# Mutating a minibinder against an archaeal DUF234 protein

A tryptophan on a loop is the most distinctive residue of this site, which is otherwise mostly helical and mixes hydrophobic side chains with charged ones. The target is a DUF234 domain-containing protein from a Methanophagales archaeon, possibly just one domain of it.

Target sequence: MPDDFRACRNHPKNNAFIGLAFEEIAAEFLRNNYRVGKWWHKDTEIDLVGVRKGEVAFFEVKWRDMGYGDAIKVLQRLEEKAEAVELKGKRSYGVIARKIEGKEKLRDYPVYDLSNLSERNHKISRD

Starting minibinder, 83 residues: MKLLLSVKLRNGNAIKFFQEGANIFVQVDKFDPKTGEITSSMGEITLEENFEDARSLAVLFGIEKQVDKLIKRAKKKHKKYAQ

This is the structural model for those sequences.
Amino acid sequence: MPDDFRACRNHPKNNAFIGLAFEEIAAEFLRNNYRVGKWWHKDTEIDLVGVRKGEVAFFEVKWRDMGYGDAIKVLQRLEEKAEAVELKGKRSYGVIARKIEGKEKLRDYPVYDLSNLSERNHKISRD
Amino acid sequence: MKLLLSVKLRNGNAIKFFQEGANIFVQVDKFDPKTGEITSSMGEITLEENFEDARSLAVLFGIEKQVDKLIKRAKKKHKKYAQ
Repeated sequence: MPDDFRACRNHPKNNAFIGLAFEEIAAEFLRNNYRVGKWWHKDTEIDLVGVRKGEVAFFEVKWRDMGYGDAIKVLQRLEEKAEAVELKGKRSYGVIARKIEGKEKLRDYPVYDLSNLSERNHKISRD
Repeated sequence: MKLLLSVKLRNGNAIKFFQEGANIFVQVDKFDPKTGEITSSMGEITLEENFEDARSLAVLFGIEKQVDKLIKRAKKKHKKYAQ
């Protein structure tokens, strides 16, 4: 039987498992401003959806470095996927990644990387 | 396994870091508020191959000093077997 934690037997020398942890960190970061959930339908998914009064914010979360072009590509795909989402409100589209180069060129989008997330000074267990 | 850090998130989920030898394991606990059930997933960060990832996560959680020591050990071992 698996251990007490229902451990996944993946060999996460790949980014997929680190990405799962990073997605939780990104969601916690967004909870400062939104109620946060995940959206999926059939084979399409959006990593994080933040809702607050009158607004719906969509985010893709990537554990990788990306430049301006990469970020725009991710944002364009995200807008396409969000067309299937029936939530009402003013929409925004963003990216959370390990590092995003050229953030000043992306000022119209909520984009965040580790420099933004590290400002939270995450709590450490004292036990 | 030695627990390095446990962080509880506002939705009841948790992220945990463990040490086993020269490796770090990251565990994500997902809490289901409807059932109270916790589902855990754990993965290995092999410091010889993924030290940048490990270091980046360590900085986010304030354990970079601990992780840097492990990275140094792993790099020393890797240098002996590299090539």

All structures and outcomes here were predicted by a model, not measured in an experiment. Each step made one binder mutation in the working design, meaning the best design up to that point, and was compared with it.

## 1. E49Q

E49Q, in the binder's first helix, left predicted binding about the same. Neither glutamate nor glutamine held a steady contact with the target, so the charge seemed to matter little. Binder V26 picked up packing against target F17, but the mutation was not kept.

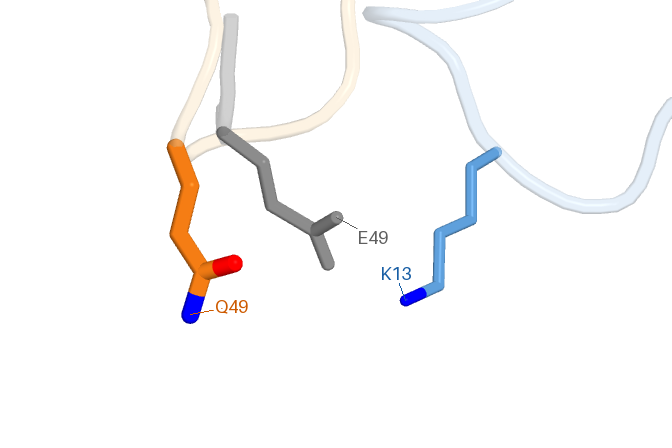
E49Q near target K13, with the old side chain in gray, the new one in orange and the target in blue. The close-ups each come from a single predicted structure, whose polar contacts are dashed; some don't hold up in repeat predictions, and the text doesn't count them.

## 2. E44Y

Predicted affinity fell with E44Y, in the fourth strand, and it was dropped. The glutamate had no regular partner on the target, whereas the tyrosine rested against target C8. That added contact did not explain the loss.

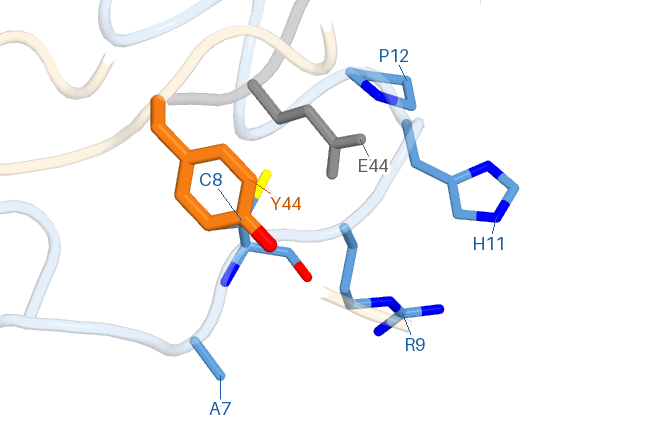
E44Y with target A7, C8, R9, H11 and P12.

## 3. D53L

With D53L, in the first helix, predicted binding was far stronger, and this became the working design. The aspartate had packed against target I18 and W63, hydrogen-bonded to W63 and formed a salt bridge with R98. Leucine gave up the polar bonds, kept the packing and reached target I25.

The binder also shifted. Its E49 met target I18 and its E52 met W63 and L114, while its S56 and L57 left W63 and its L60 left I25. This largely hydrophobic patch probably suited leucine better than a carboxylate, which is costly to strip of water even when it finds partners.

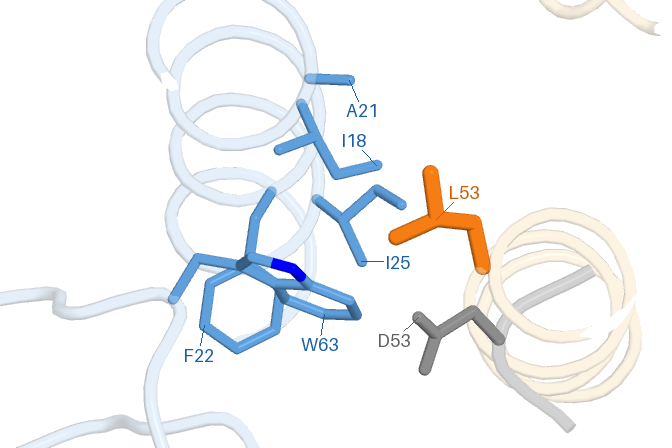
D53L with target I18, A21, F22, I25 and W63, the old binder overlaid on the new pose.

## 4. I15W

I15W, in the second strand, was expected to reduce affinity sharply and was discarded. The isoleucine had sat against target E24 and I25. With tryptophan, the binder could not be placed reliably, so there were no new contacts to interpret. The large ring may simply not have fitted between strand and target helix.

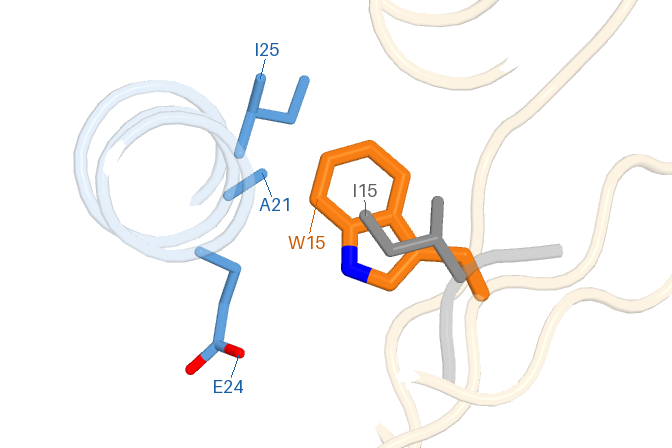
I15W beside target A21, E24 and I25.

## 5. E64S

Predicted affinity hardly moved with E64S, in the second helix, so E64 stayed. Serine lost the glutamate's salt bridge to target R120, and binder V59 also lost touch with that arginine. These contacts apparently contributed little.

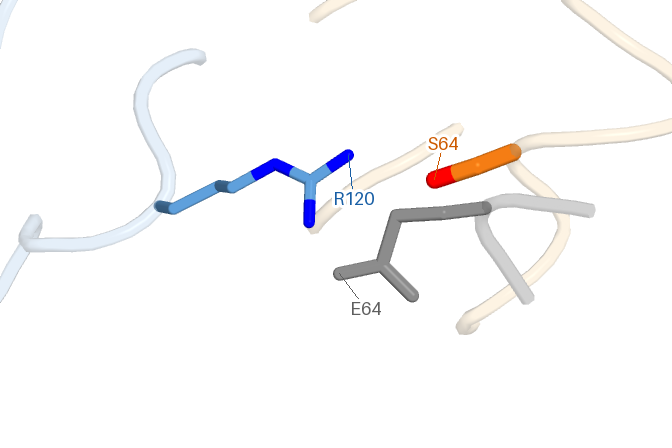
E64S and target R120.

## 6. M42V

M42V, in the fourth strand, made no real difference to predicted binding and was not adopted. Methionine had only grazed target F17. Valine packed against target F5 instead, and binder L53 gained contact with target F22, without a clear benefit.

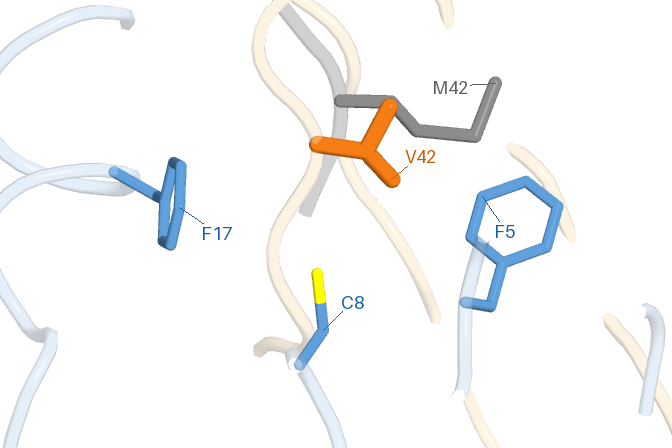
M42V among target F5, C8 and F17.

## 7. E64K

Reversing a charge in the second helix with E64K left predicted affinity about level, and the working design stood. The salt bridge to target R120 disappeared, and lysine found no lasting contact. Together with the serine result, this suggested that position 64 did not need an acid.

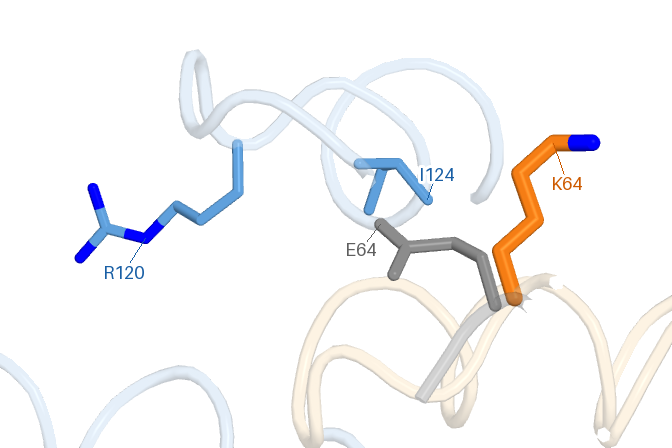
E64K with target R120 and I124.

## 8. T46Q

Predicted binding was weaker with the loop mutation T46Q, which was rejected. Neither residue touched the target steadily, so any effect was probably indirect. Binder N13 and S41 lost packing against target E24 and F17, respectively, while binder E49 and L53 gained it against W63 and F22. That exchange gave no clear cause.

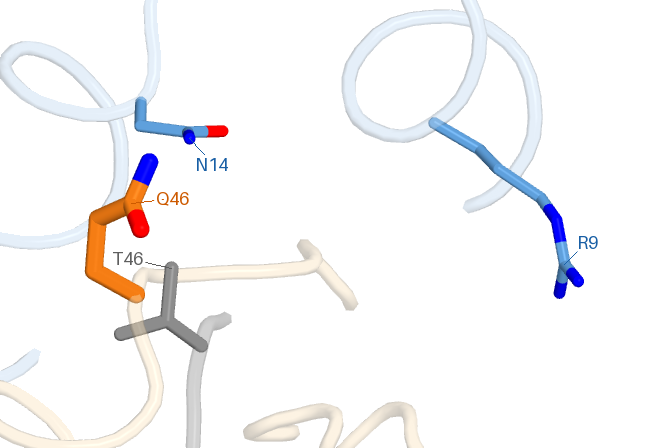
T46Q near target R9 and N14.

## 9. S56P

Predicted affinity rose with S56P, in the first helix, and it joined D53L in the working design. Serine had only brushed target I25, L114, L117 and S118, whereas proline settled against L117. Binder L53 also reached target F22, while binder V59 let go of R120.

Proline often disrupts helices because it lacks a backbone NH. Here its compact nonpolar ring may have fitted the surface well enough to outweigh any such cost.

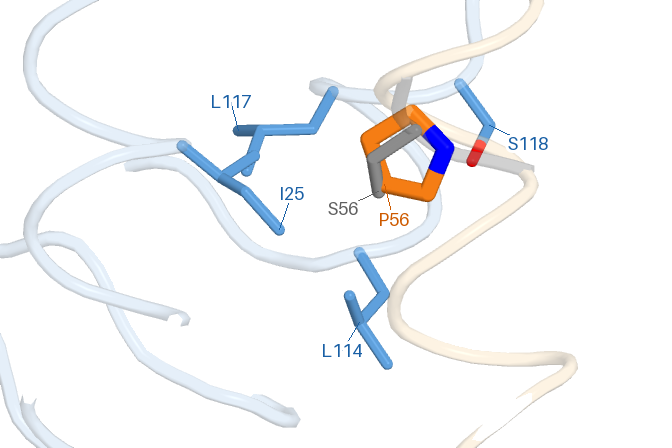
S56P facing target I25, L114, L117 and S118.

## 10. R10E

R10E, in the loop after the first strand, was expected to reduce affinity, so R10 stayed. The arginine had formed a salt bridge with target E28, packed against E28 and R31, and hydrogen-bonded to their backbones and to N32. Glutamate retained only the hydrogen bond from its own backbone to E28 and the packing against R31. It also put a negative charge beside E28, which probably added repulsion to the lost bonds.

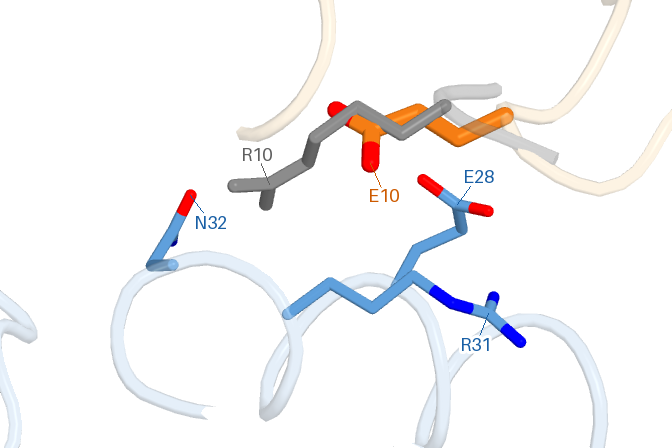
R10E with target E28, R31 and N32.

## 11. P56F

P56F, in the first helix, made predicted binding far weaker, and proline was retained. Where proline had contacted target L117, phenylalanine also pressed against I25, L114 and S118. But the binder moved: its R10 lost the hydrogen bond to the target R31 backbone, its K30 the salt bridge to E24, and its L60 the packing against F29. The bulky ring probably gained local contact at the expense of the overall fit.

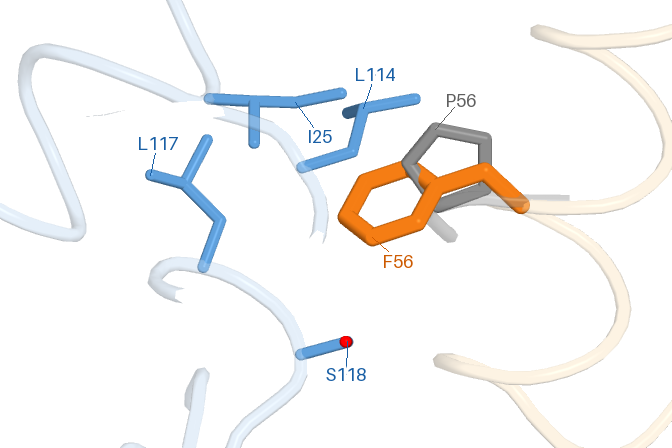
P56F with target I25, L114, L117 and S118, the old binder superimposed on the new pose.

## 12. L60Q

Predicted affinity fell steeply with L60Q, further along the first helix, and it was dropped. Leucine had lain against target E28 and F29. Glutamine kept F29 and hydrogen-bonded to target N32 and the L117 backbone. The pose shifted, with binder V59 gaining target R120 and binder R10 losing its bond to the R31 backbone. The new hydrogen bonds apparently could not make up for replacing a well-fitting hydrophobic side chain.

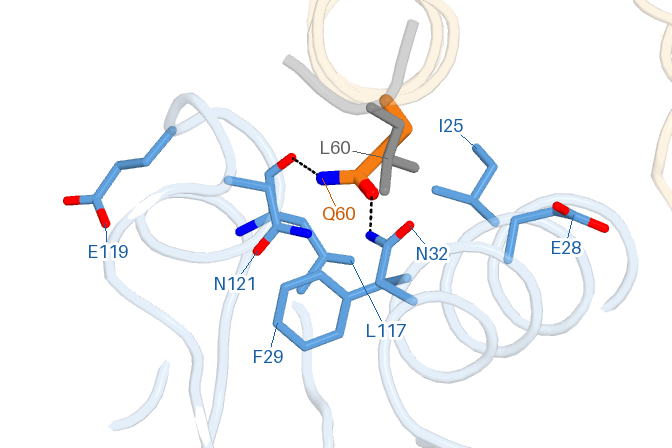
L60Q among target I25, E28, F29, N32, L117, E119 and N121.

## 13. V59Q

V59Q, also in the first helix, was expected to leave affinity much as it was and was not kept. Valine had contacted target S118, and glutamine extended this to E119 and R120, with a hydrogen bond to the R120 backbone. Ordering a longer, flexible side chain may have cancelled the gain.

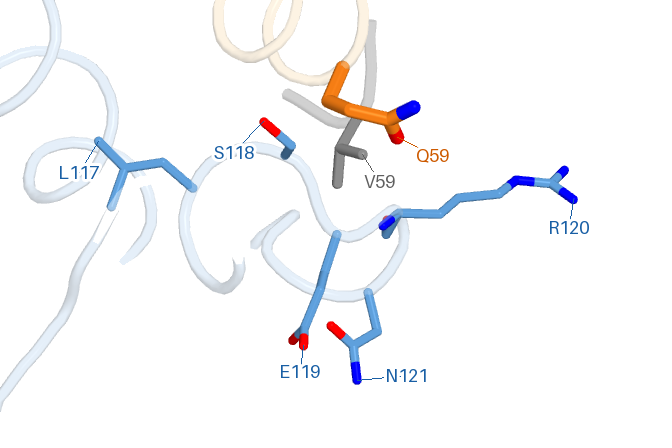
V59Q alongside target L117, S118, E119, R120 and N121.

## 14. I15V

Predicted binding held steady with I15V, in the second strand, and isoleucine remained. Packing against target E24 and I25 dwindled to a faint touch on E24, while binder V28 gained contact with E24. Judging from this and the tryptophan, the position tolerated a small trim far better than added bulk.

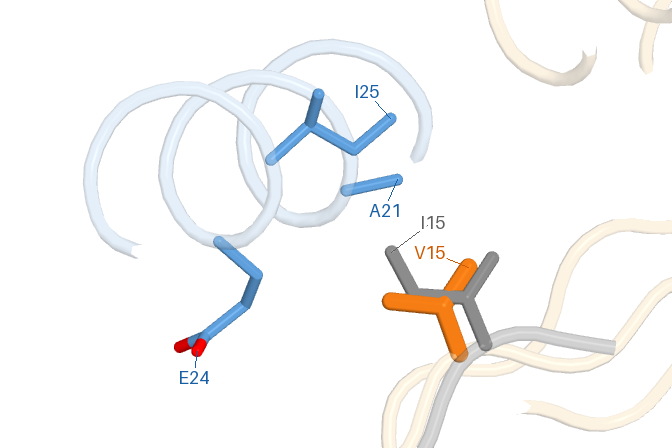
I15V beside target A21, E24 and I25.

## 15. N13F

A large drop in predicted affinity followed N13F, in the second strand, and it was rejected. Asparagine had hydrogen-bonded to target E24 and packed against it. Phenylalanine could not make that bond and instead spread over target F17, L20, A21 and E24.

In the shifted pose, binder N11 took up bonding and packing with E24. Binder R10, however, lost its packing and backbone hydrogen bonds with target E28 and came near the like charge of R31. Disturbing that network plausibly cost more than the ring supplied.

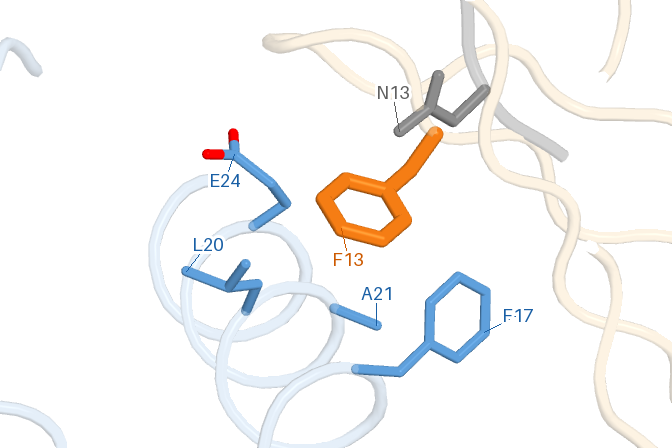
N13F with target F17, L20, A21 and E24, the old binder overlaid on the new pose.

## 16. K80E

K80E, in the second helix, had little effect on predicted binding and was not carried forward. Neither side chain engaged the target steadily. Binder V59 gained packing against target E119 and R120, to no evident advantage.

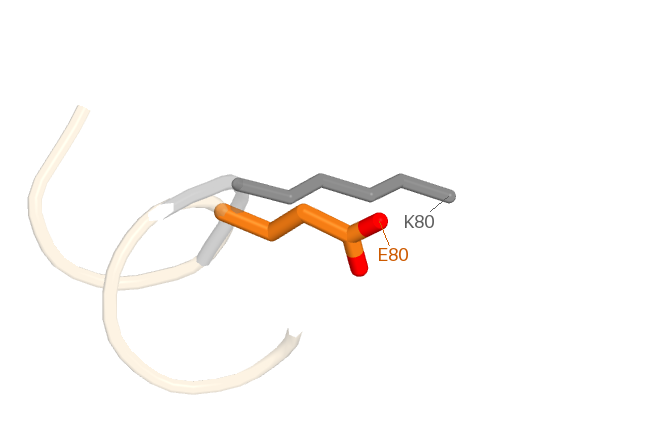
K80E, with no target residue near enough to draw.

## 17. G12K

Predicted affinity was essentially unchanged by G12K, in the second strand, so glycine stayed. Although its neighbours contacted the target, position 12 made no steady contact as either glycine or lysine.

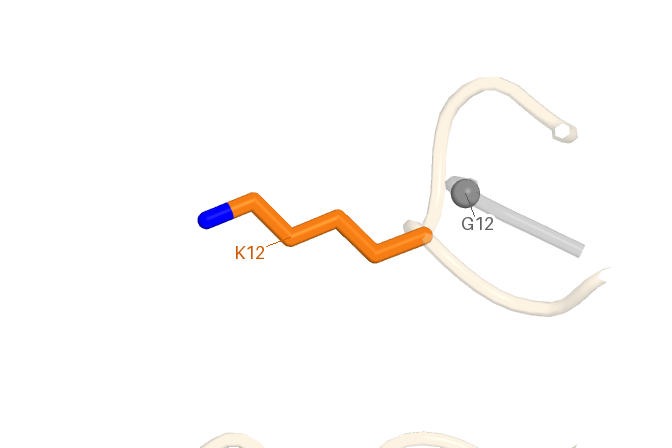
G12K, with no target residue within drawing range.

## The final design and what this target wants

The best design overall carried D53L and S56P. Its predicted binding was far stronger than that of the starting minibinder, and its interface was modelled with confidence.

Final sequence: MKLLLSVKLRNGNAIKFFQEGANIFVQVDKFDPKTGEITSSMGEITLEENFELARPLAVLFGIEKQVDKLIKRAKKKHKKYAQ

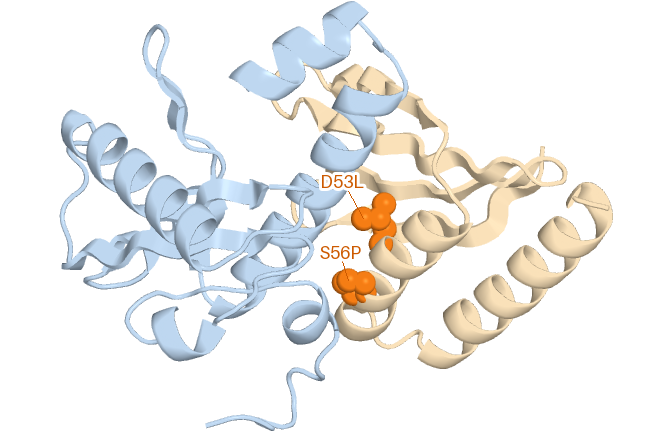
The final complex, with the target in pale blue, the binder in pale orange and the side chains changed from the start as orange spheres.

The predictions favored well-fitting nonpolar side chains along the binder's first helix. Leucine at 53, against target I18, F22, I25 and W63, gave the largest gain. Compact proline at 56, against target L117, beat both serine and phenylalanine, and leucine at 60, against target E28 and F29, far outdid glutamine.

Opposite the target's acidic residues, they favored polar partners: arginine at binder position 10 for E28 and its neighbours, and asparagine at 13 for E24. Binder K30 also paired with E24, though it was never mutated. Position 15 suited a modest branched side chain, either isoleucine or valine.

The changes tried at binder positions 12, 42, 49, 59, 64 and 80 mattered little. The predictions argued against large aromatics at 13, 15 and 56, an acid at 10, glutamine at 60 and, for less clear reasons, E44Y and T46Q. Extra local contacts were a poor trade when they came with disruption of the bonds around binder R10.